The target is bacterial benzoylsuccinyl-CoA thiolase.

Target sequence: MGGSTVANEQKTRVAAQEGWFVVDEKPRLIGLHDASSGSYFFPKDVSIVRAPGHAEAELKEVELSQTGKLWSYTTNHYQPPEPYVSPDPFVPYTVAAVELTKERMVVLGQLAAGVDPATLEVGQEMELVLGTLYEDDEHEYVVWNWRPTGAEAA

Starting nanobody, numbered sequentially rather than by an antibody scheme: QVQLQESGGGLVQAGGSLRLSCAASGRTDILGAMGWFRQAPGKEREFVTAILWKRGYPNYADSVKGRFTISRDNAKNTAYLQMNSLKPEDTAVYYCAGSIYVFLHILELYEYWGQGTQVTVSS

Backbone model:
């Protein structure tokens, strides 16, 4: 059996938080929808966002919009002293608050790696992508991130 | 929905050790992360360490790496912070915090907070 390339350096991507989003080329958040009121909820934990009068049996899981408008963002800057070397790709980091227009709700997420926060403009279109939270020997653990629509990964 | 209770703070000499505990109760099944933040007088609350609640992956602020260890006992719904080689600059109120998200060091995403416990390191 001849020497084809062994591609064992690619790790399987796994959701760091199962049930909250779809791990896919086009990732999607999983929320709840109440058809009677038209309200959407994310995260799915009904006890956190449950509105008065909703019956639990009326709430259905739905995939949420993959794009929204940048509502706000904050950047946490961290400048390590020498000889520090950070193994954590989250320093510095930016949190983006993105309003999903259809659902009329704001979803927080980390700004995708490679996006310069200085280029962000409130109101610009953002899209949901996957970002690496951490890895072990077998898996890459991913979470959702936000990036400007059309931006390429750095 | 999640209640957090810290214990284990106190006064210790520089170079000493303390162990903090944070017991979680209520809807602990919704937690994605649990961790510790601290606030010294006149400073903003800052990240110390956190752990992914279900998978056990920790993250540490640079100032505590190698000295502090976070662990969890999910059967007891409790996180522990072992603080070794304590320095006077570690003096602060330490807050246990919980998040439904897995973004370990992002302060704004922590929704559940304990009352805080004072740690004082004398020189």
């Amino acid at each position: 059996m001849g020497g084809s390339t062994v591609a064992n350096e690619q790790k399987t991507r796994v959701a760091a938080q199962e049930g909250w989003f779809v791990v896919d080329e086009k990732p999607r958040l999983i929320g709840l929808h109440d058809a009677s009121s038209g309200s959407y909820f994310f995260p799915k934990d009904v006890s956190i966002v449950r509105a008065p009068g909703h019956a639990e049996a009326e709430l259905k899981e739905v995939e949420l919009s993959q794009t929204g408008k940048l509502w706000s963002y904050t950047t946490n800057h961290y400048q390590p002293p020498e000889p520090y070397v950070s193994p954590d790709p989250f320093v510095p980091y930016t949190v983006a608050a993105v309003e999903l227009t259809k659902e009329r709700m704001v979803v927080l997420g980390q700004l995708a790696a490679g996006v310069d926060p200085a280029t962000l403009e409130v109101g610009q279109e953002m899209e949901l992508v996957l970002g690496t939270l951490y890895e072990d020997d077998e898996h890459e653990y991913v979470v959702w991130n936000w990036r400007p629509t059309g931006a390429e990964a750095a | 929905q999640v209640q957090l209770q810290e214990s284990g703070g106190g006064l210790v000499q520089a170079g000493g050790s303390l162990r903090l505990s944070c017991a979680a109760s209520g809807r602990t099944d919704i937690l994605g992360a649990m961790g510790w933040f601290r606030q010294a007088p006149g400073k903003e609350r800052e990240f110390v360490t956190a752990i992914l609640w279900k998978r056990g992956y920790p993250n540490y602020a640079d100032s505590v790496k190698g000295r502090f260890t976070i662990s969890r006992d999910n059967a007891k719904n409790t996180a522990y912070l072992q603080m070794n080689s304590l320095k006077p600059e570690d003096t602060a109120v330490y807050y246990c915090a919980g998040s439904i998200y897995v973004f370990l060091h992002i302060l704004e995403l922590y929704e559940y907070w304990g009352q805080g416990t004072q740690v004082t390191v004398s020189s």

Every structure and binding outcome here is a computed prediction, not a measurement.

## Round 1: I30Y, L52Y and F103V

Problem: What happens with one change in each binding loop, I30Y in CDR1, L52Y in CDR2 and F103V in CDR3?

Solution: The variant is predicted to bind more weakly than the start. Originally, I30 grazes target D45, L52 rests on target L133 and Y134, and F103 lies against target G109, Q110, V143 and W144. Valine may underfill that last site, but the variant has no reliable pose, and any of the changes could be responsible.

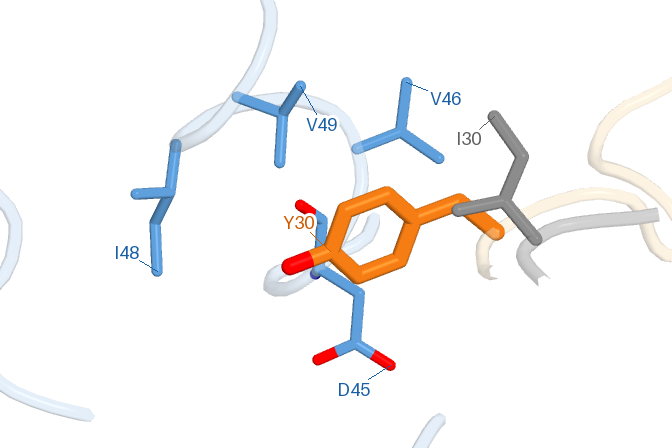
I30Y near target D45, V46, I48 and V49, with the old side chain gray, the new one orange and target residues blue. These views use one predicted model apiece and draw its polar contacts as dashes; the discussion ignores those that don't recur across predictions.

## Round 2: Y101F and F103N

Problem: How does CDR3 respond to Y101F with F103N?

Solution: This is a predicted loss. Y101, which sits against target W20 and W144, gives up its hydroxyl, while F103 trades its ring for a small polar amide. Asparagine plausibly suits target V143 and W144 poorly, though the new contacts are uncertain and the two effects cannot be separated.

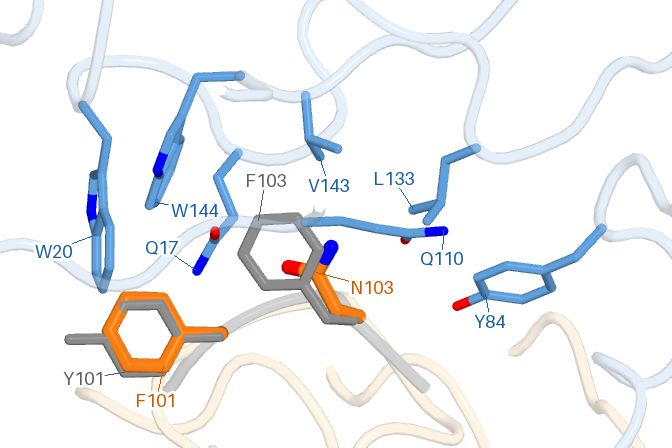
Y101F and F103N among target W20, Q110, V143 and W144.

## Round 3: G32P, L52I and R55V

Problem: What comes of G32P in CDR1 plus L52I and R55V in CDR2?

Solution: The design is far less likely to bind, by the model, and cannot be placed with confidence. R55 forms a salt bridge with target E18, hydrogen-bonds to the backbone of target A15 and leans on target Y141. Valine's side chain can make neither polar interaction. Proline's rigidity and isoleucine's branching may add to the cost.

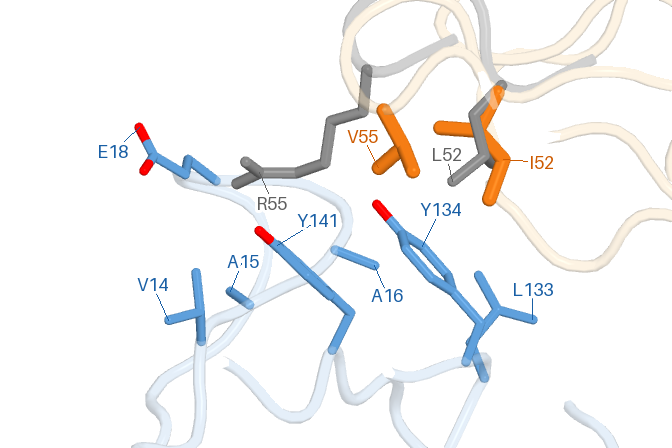
R55V and L52I, overlaid on the earlier pose, near target A15, E18, L133, Y134 and Y141.

## Round 4: I100F

Problem: What does I100F, in CDR3, do alone?

Solution: It is predicted to be deleterious. I100 nestles against target W20 and P43 while its backbone hydrogen-bonds to target Q17. Phenylalanine is also hydrophobic, so shape is the likelier problem, although no dependable pose confirms this.

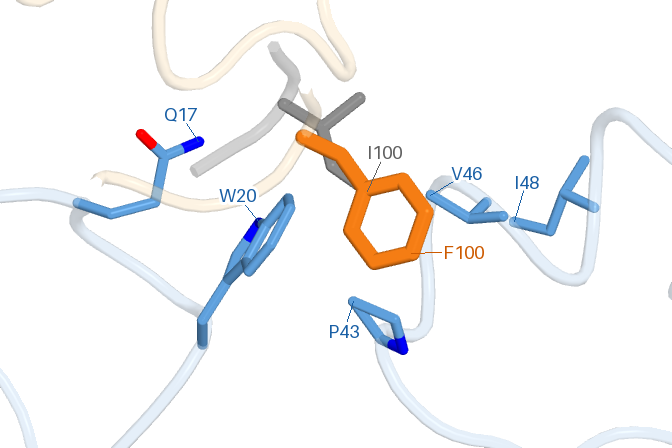
I100F beside target Q17, W20, P43 and V46.

## Round 5: I30L and Y57R

Problem: How do I30L in CDR1 and Y57R in CDR2 fare?

Solution: The pair is predicted to be neutral, so the start remains the best design so far. L30 meets target V46, where I30 only brushed target D45. R57 keeps tyrosine's contact with target Y134, suggesting that this position tolerates different chemistry.

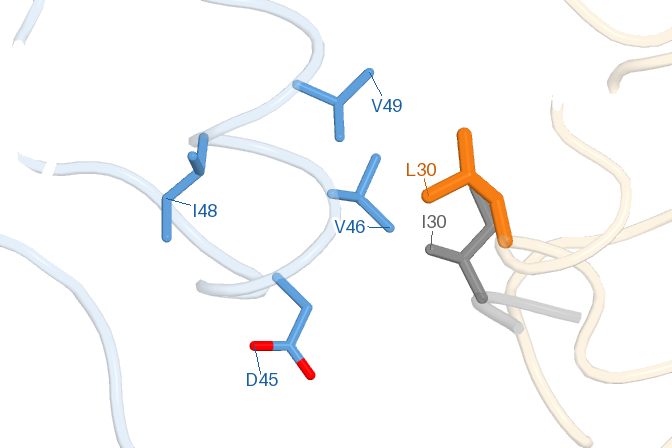
I30L near target D45, V46, I48 and V49.

## Round 6: Y101W

Problem: What follows when Y101W enlarges a CDR3 ring?

Solution: A large predicted loss follows. Tyrosine fits against target W20 and W144, whereas the tryptophan variant finds no convincing pose. The space beside those target rings may be too tight for an indole, or the hydroxyl may matter.

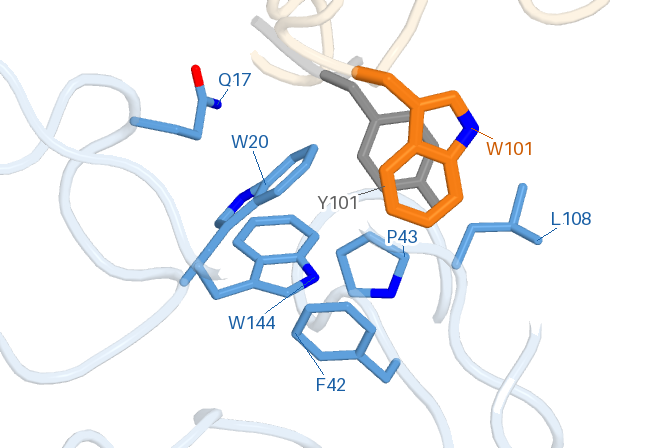
Y101W among target W20, F42, P43 and W144.

## Round 7: Y57H

Problem: What about a smaller ring in CDR2, through Y57H?

Solution: The variant is predicted to bind more tightly and becomes the best design so far. H57 lies against target Y134, just as tyrosine did. A compact, polar ring may sit there more comfortably, but the contacts alone do not explain the gain.

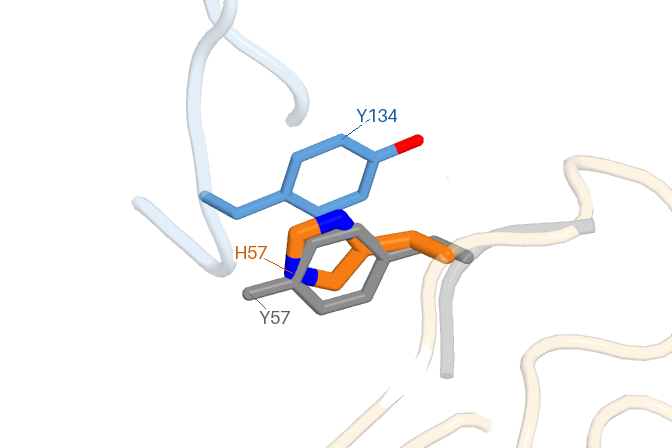
Y57H next to target Y134.

## Round 8: Y101V and E108D

Problem: With H57 carried forward, what do Y101V and E108D do in CDR3?

Solution: The result is far inferior by the score, with its pose unresolved. Valine removes the ring that meets target W20 and W144, and aspartate shortens a side chain that hydrogen-bonds to target N76. Either may now fall short of its partners.

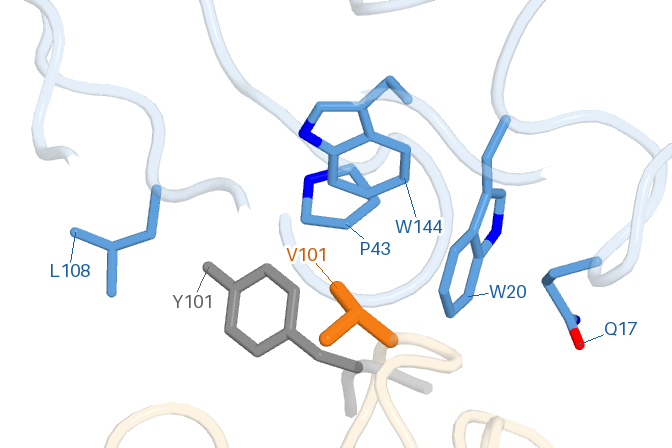
Y101V near target W20, P43, L108 and W144.

## Round 9: H57Y, I100T and Y101W

Problem: How does the reversion H57Y combine with I100T and Y101W?

Solution: The combination is predicted to bind much more weakly and yields no trustworthy pose. It undoes round 7 and repeats round 6, which may be explanation enough. Threonine also brings a polar group to where I100 touches the hydrophobic target residues W20, P43 and V46.

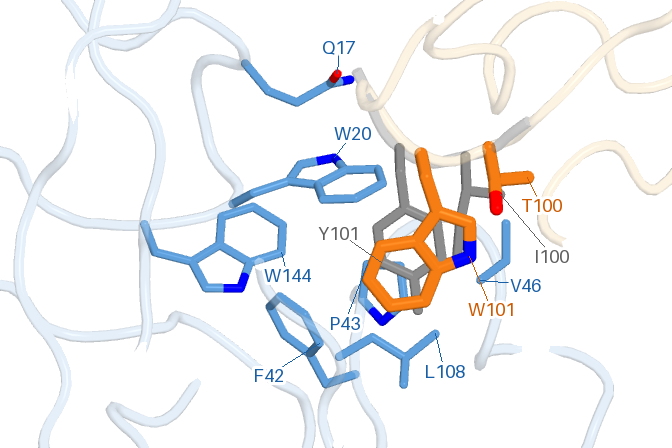
Y101W and I100T beside target W20, P43, V46 and W144.

## Round 10: P58T and H105R

Problem: What is the effect of P58T in CDR2 with H105R in CDR3?

Solution: The pair is predicted to be beneficial, and both are kept. R105 retains histidine's packing against target Y93 and adds a hydrogen bond to it, perhaps through its longer reach. Elsewhere, Y101 picks up target P43, while V102 loses target A16 and I106 loses target Y93. Position 58 has no lasting target contact either way, but replacing proline could affect its loop, so the credit stays unassigned.

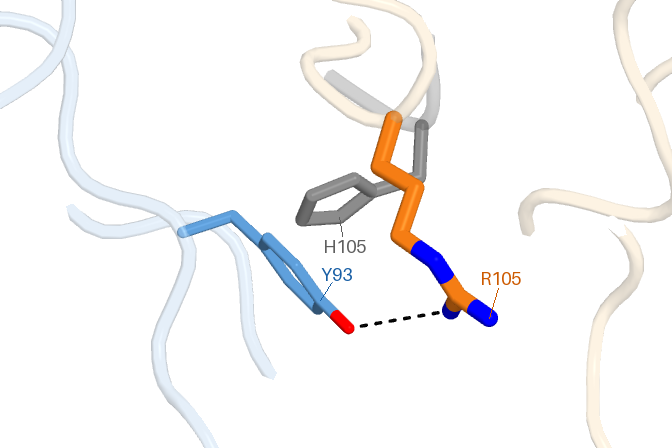
H105R next to target Y93.

## Round 11: L52Y

Problem: How does L52Y behave alone in the updated design?

Solution: It is inferior by the score. Y52 touches target L133 and Y134 as leucine did, yet Y101 loses its contact with target P43. The bulkier side chain may nudge the binder enough to disturb CDR3.

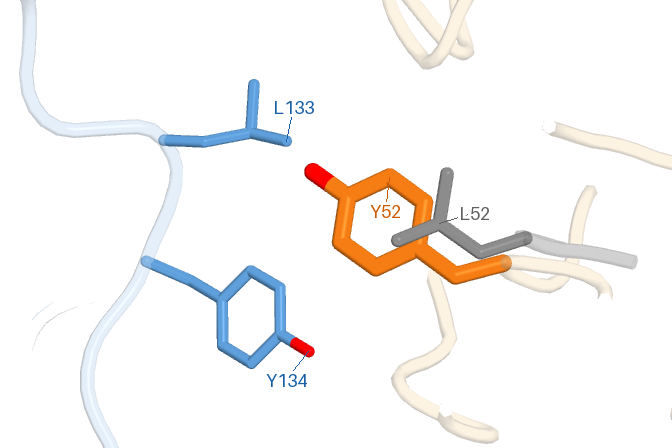
L52Y against target L133 and Y134.

## Round 12: L109F and E111Q

Problem: What do L109F and E111Q do toward the end of CDR3?

Solution: Predicted binding is about the same, and neither is kept. F109 preserves leucine's contacts with target V95 and L108 and also reaches target G109, which F103 gives up. I106 regains target Y93, and position 111 has no steady partner before or after. The gains and losses may simply cancel.

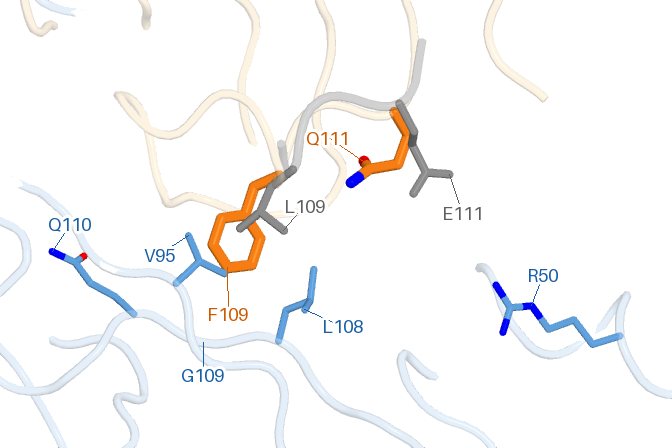
L109F and E111Q with target R50, V95, L108 and G109.

## Round 13: G32D, A33T and L109F

Problem: What if L109F instead accompanies G32D and A33T in CDR1?

Solution: This is a predicted gain, and all three carry forward. D32 hydrogen-bonds to target Q17, which glycine only skimmed. T33 makes no steady contact, and F109 again reaches target G109.

The pose also shifts: binder L104, I106 and E108 gain packing against target L133, Y93 and V95, respectively, while binder L52, V102 and F103 lose target L133, V143 and G109. Round 12 hints that the CDR1 changes matter, but no single change is isolated.

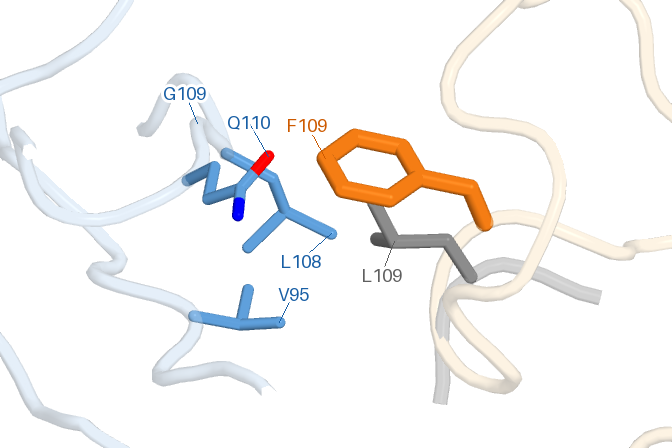
L109F beside target V95, L108, G109 and Q110.

## Round 14: E108L and E111Q

Problem: What happens when E108L and E111Q remove two negative charges from CDR3?

Solution: By the model, the variant is much less likely to bind, and its placement is uncertain. In the best design so far, E108 hydrogen-bonds to target Y93 and rests on target V95, while E111 has no stable partner. That makes E108L the likelier cause.

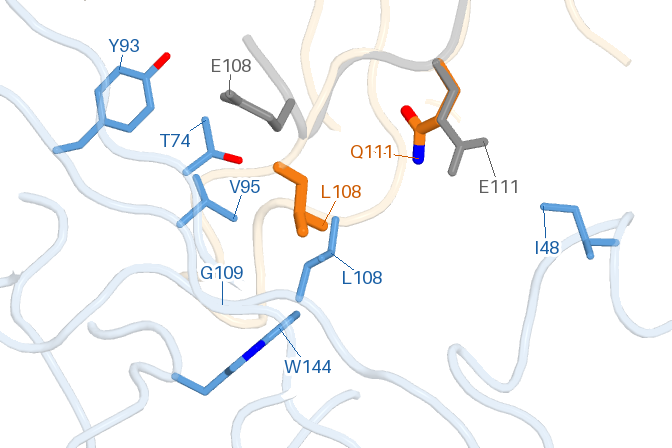
E108L and E111Q, overlaid on the earlier pose, near target T74, Y93, V95 and L108.

## Round 15: E108L

Problem: And what does E108L do by itself?

Solution: It is predicted to be strongly deleterious even without E111Q, again with no reliable pose. Leucine could offer target V95 a hydrophobic surface, but its side chain cannot hydrogen-bond to target Y93. Glutamate's polar tip therefore seems important.

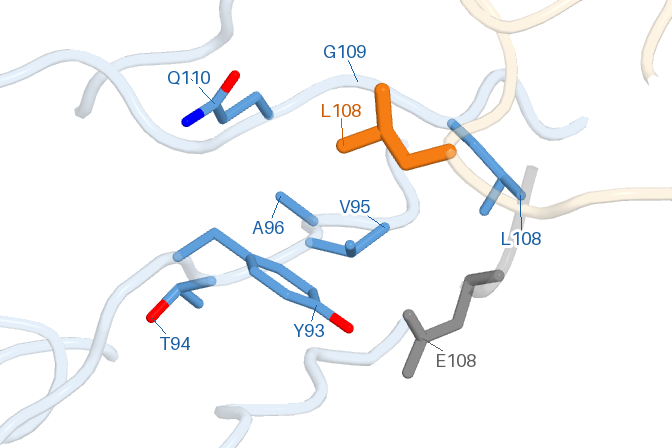
E108L, overlaid on the earlier pose, near target Y93, V95 and L108.

## What this target wants

The best design overall comes from round 13 and carries G32D, A33T, Y57H, P58T, H105R and L109F. It is predicted to bind far more tightly than the start, with a confidently modeled interface.

Final sequence: QVQLQESGGGLVQAGGSLRLSCAASGRTDILDTMGWFRQAPGKEREFVTAILWKRGHTNYADSVKGRFTISRDNAKNTAYLQMNSLKPEDTAVYYCAGSIYVFLRILEFYEYWGQGTQVTVSS

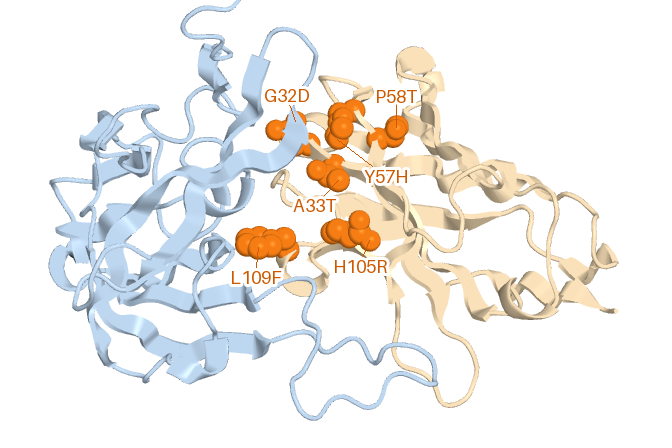
The final complex, with the target pale blue, the binder pale orange and side chains that differ from the start as orange spheres.

The predictions favor a largely hydrophobic CDR3 with closely fitted shapes. That means isoleucine at 100 against target W20, P43 and V46, tyrosine at 101 against target W20 and W144, and probably phenylalanine at 103 against target V143 and W144. At 109, either leucine or phenylalanine covers target V95 and L108.

Around this core, the favored design places polar partners: E108 for target Y93, D32 for target Q17 and R55 for the backbone of target A15. Evidence for D32 and R55 comes only from combined changes. The same holds for R105, whose bond to target Y93 is not among the final contacts. Beside target Y134, the model prefers leucine at 52 and histidine at 57 over tyrosine at either.

The predictions argue most clearly against bulkier rings at binder positions 52, 100 and 101, and against leucine at 108. Shrinking 55, 101 or 103 also looks risky, though each is tested only alongside other changes.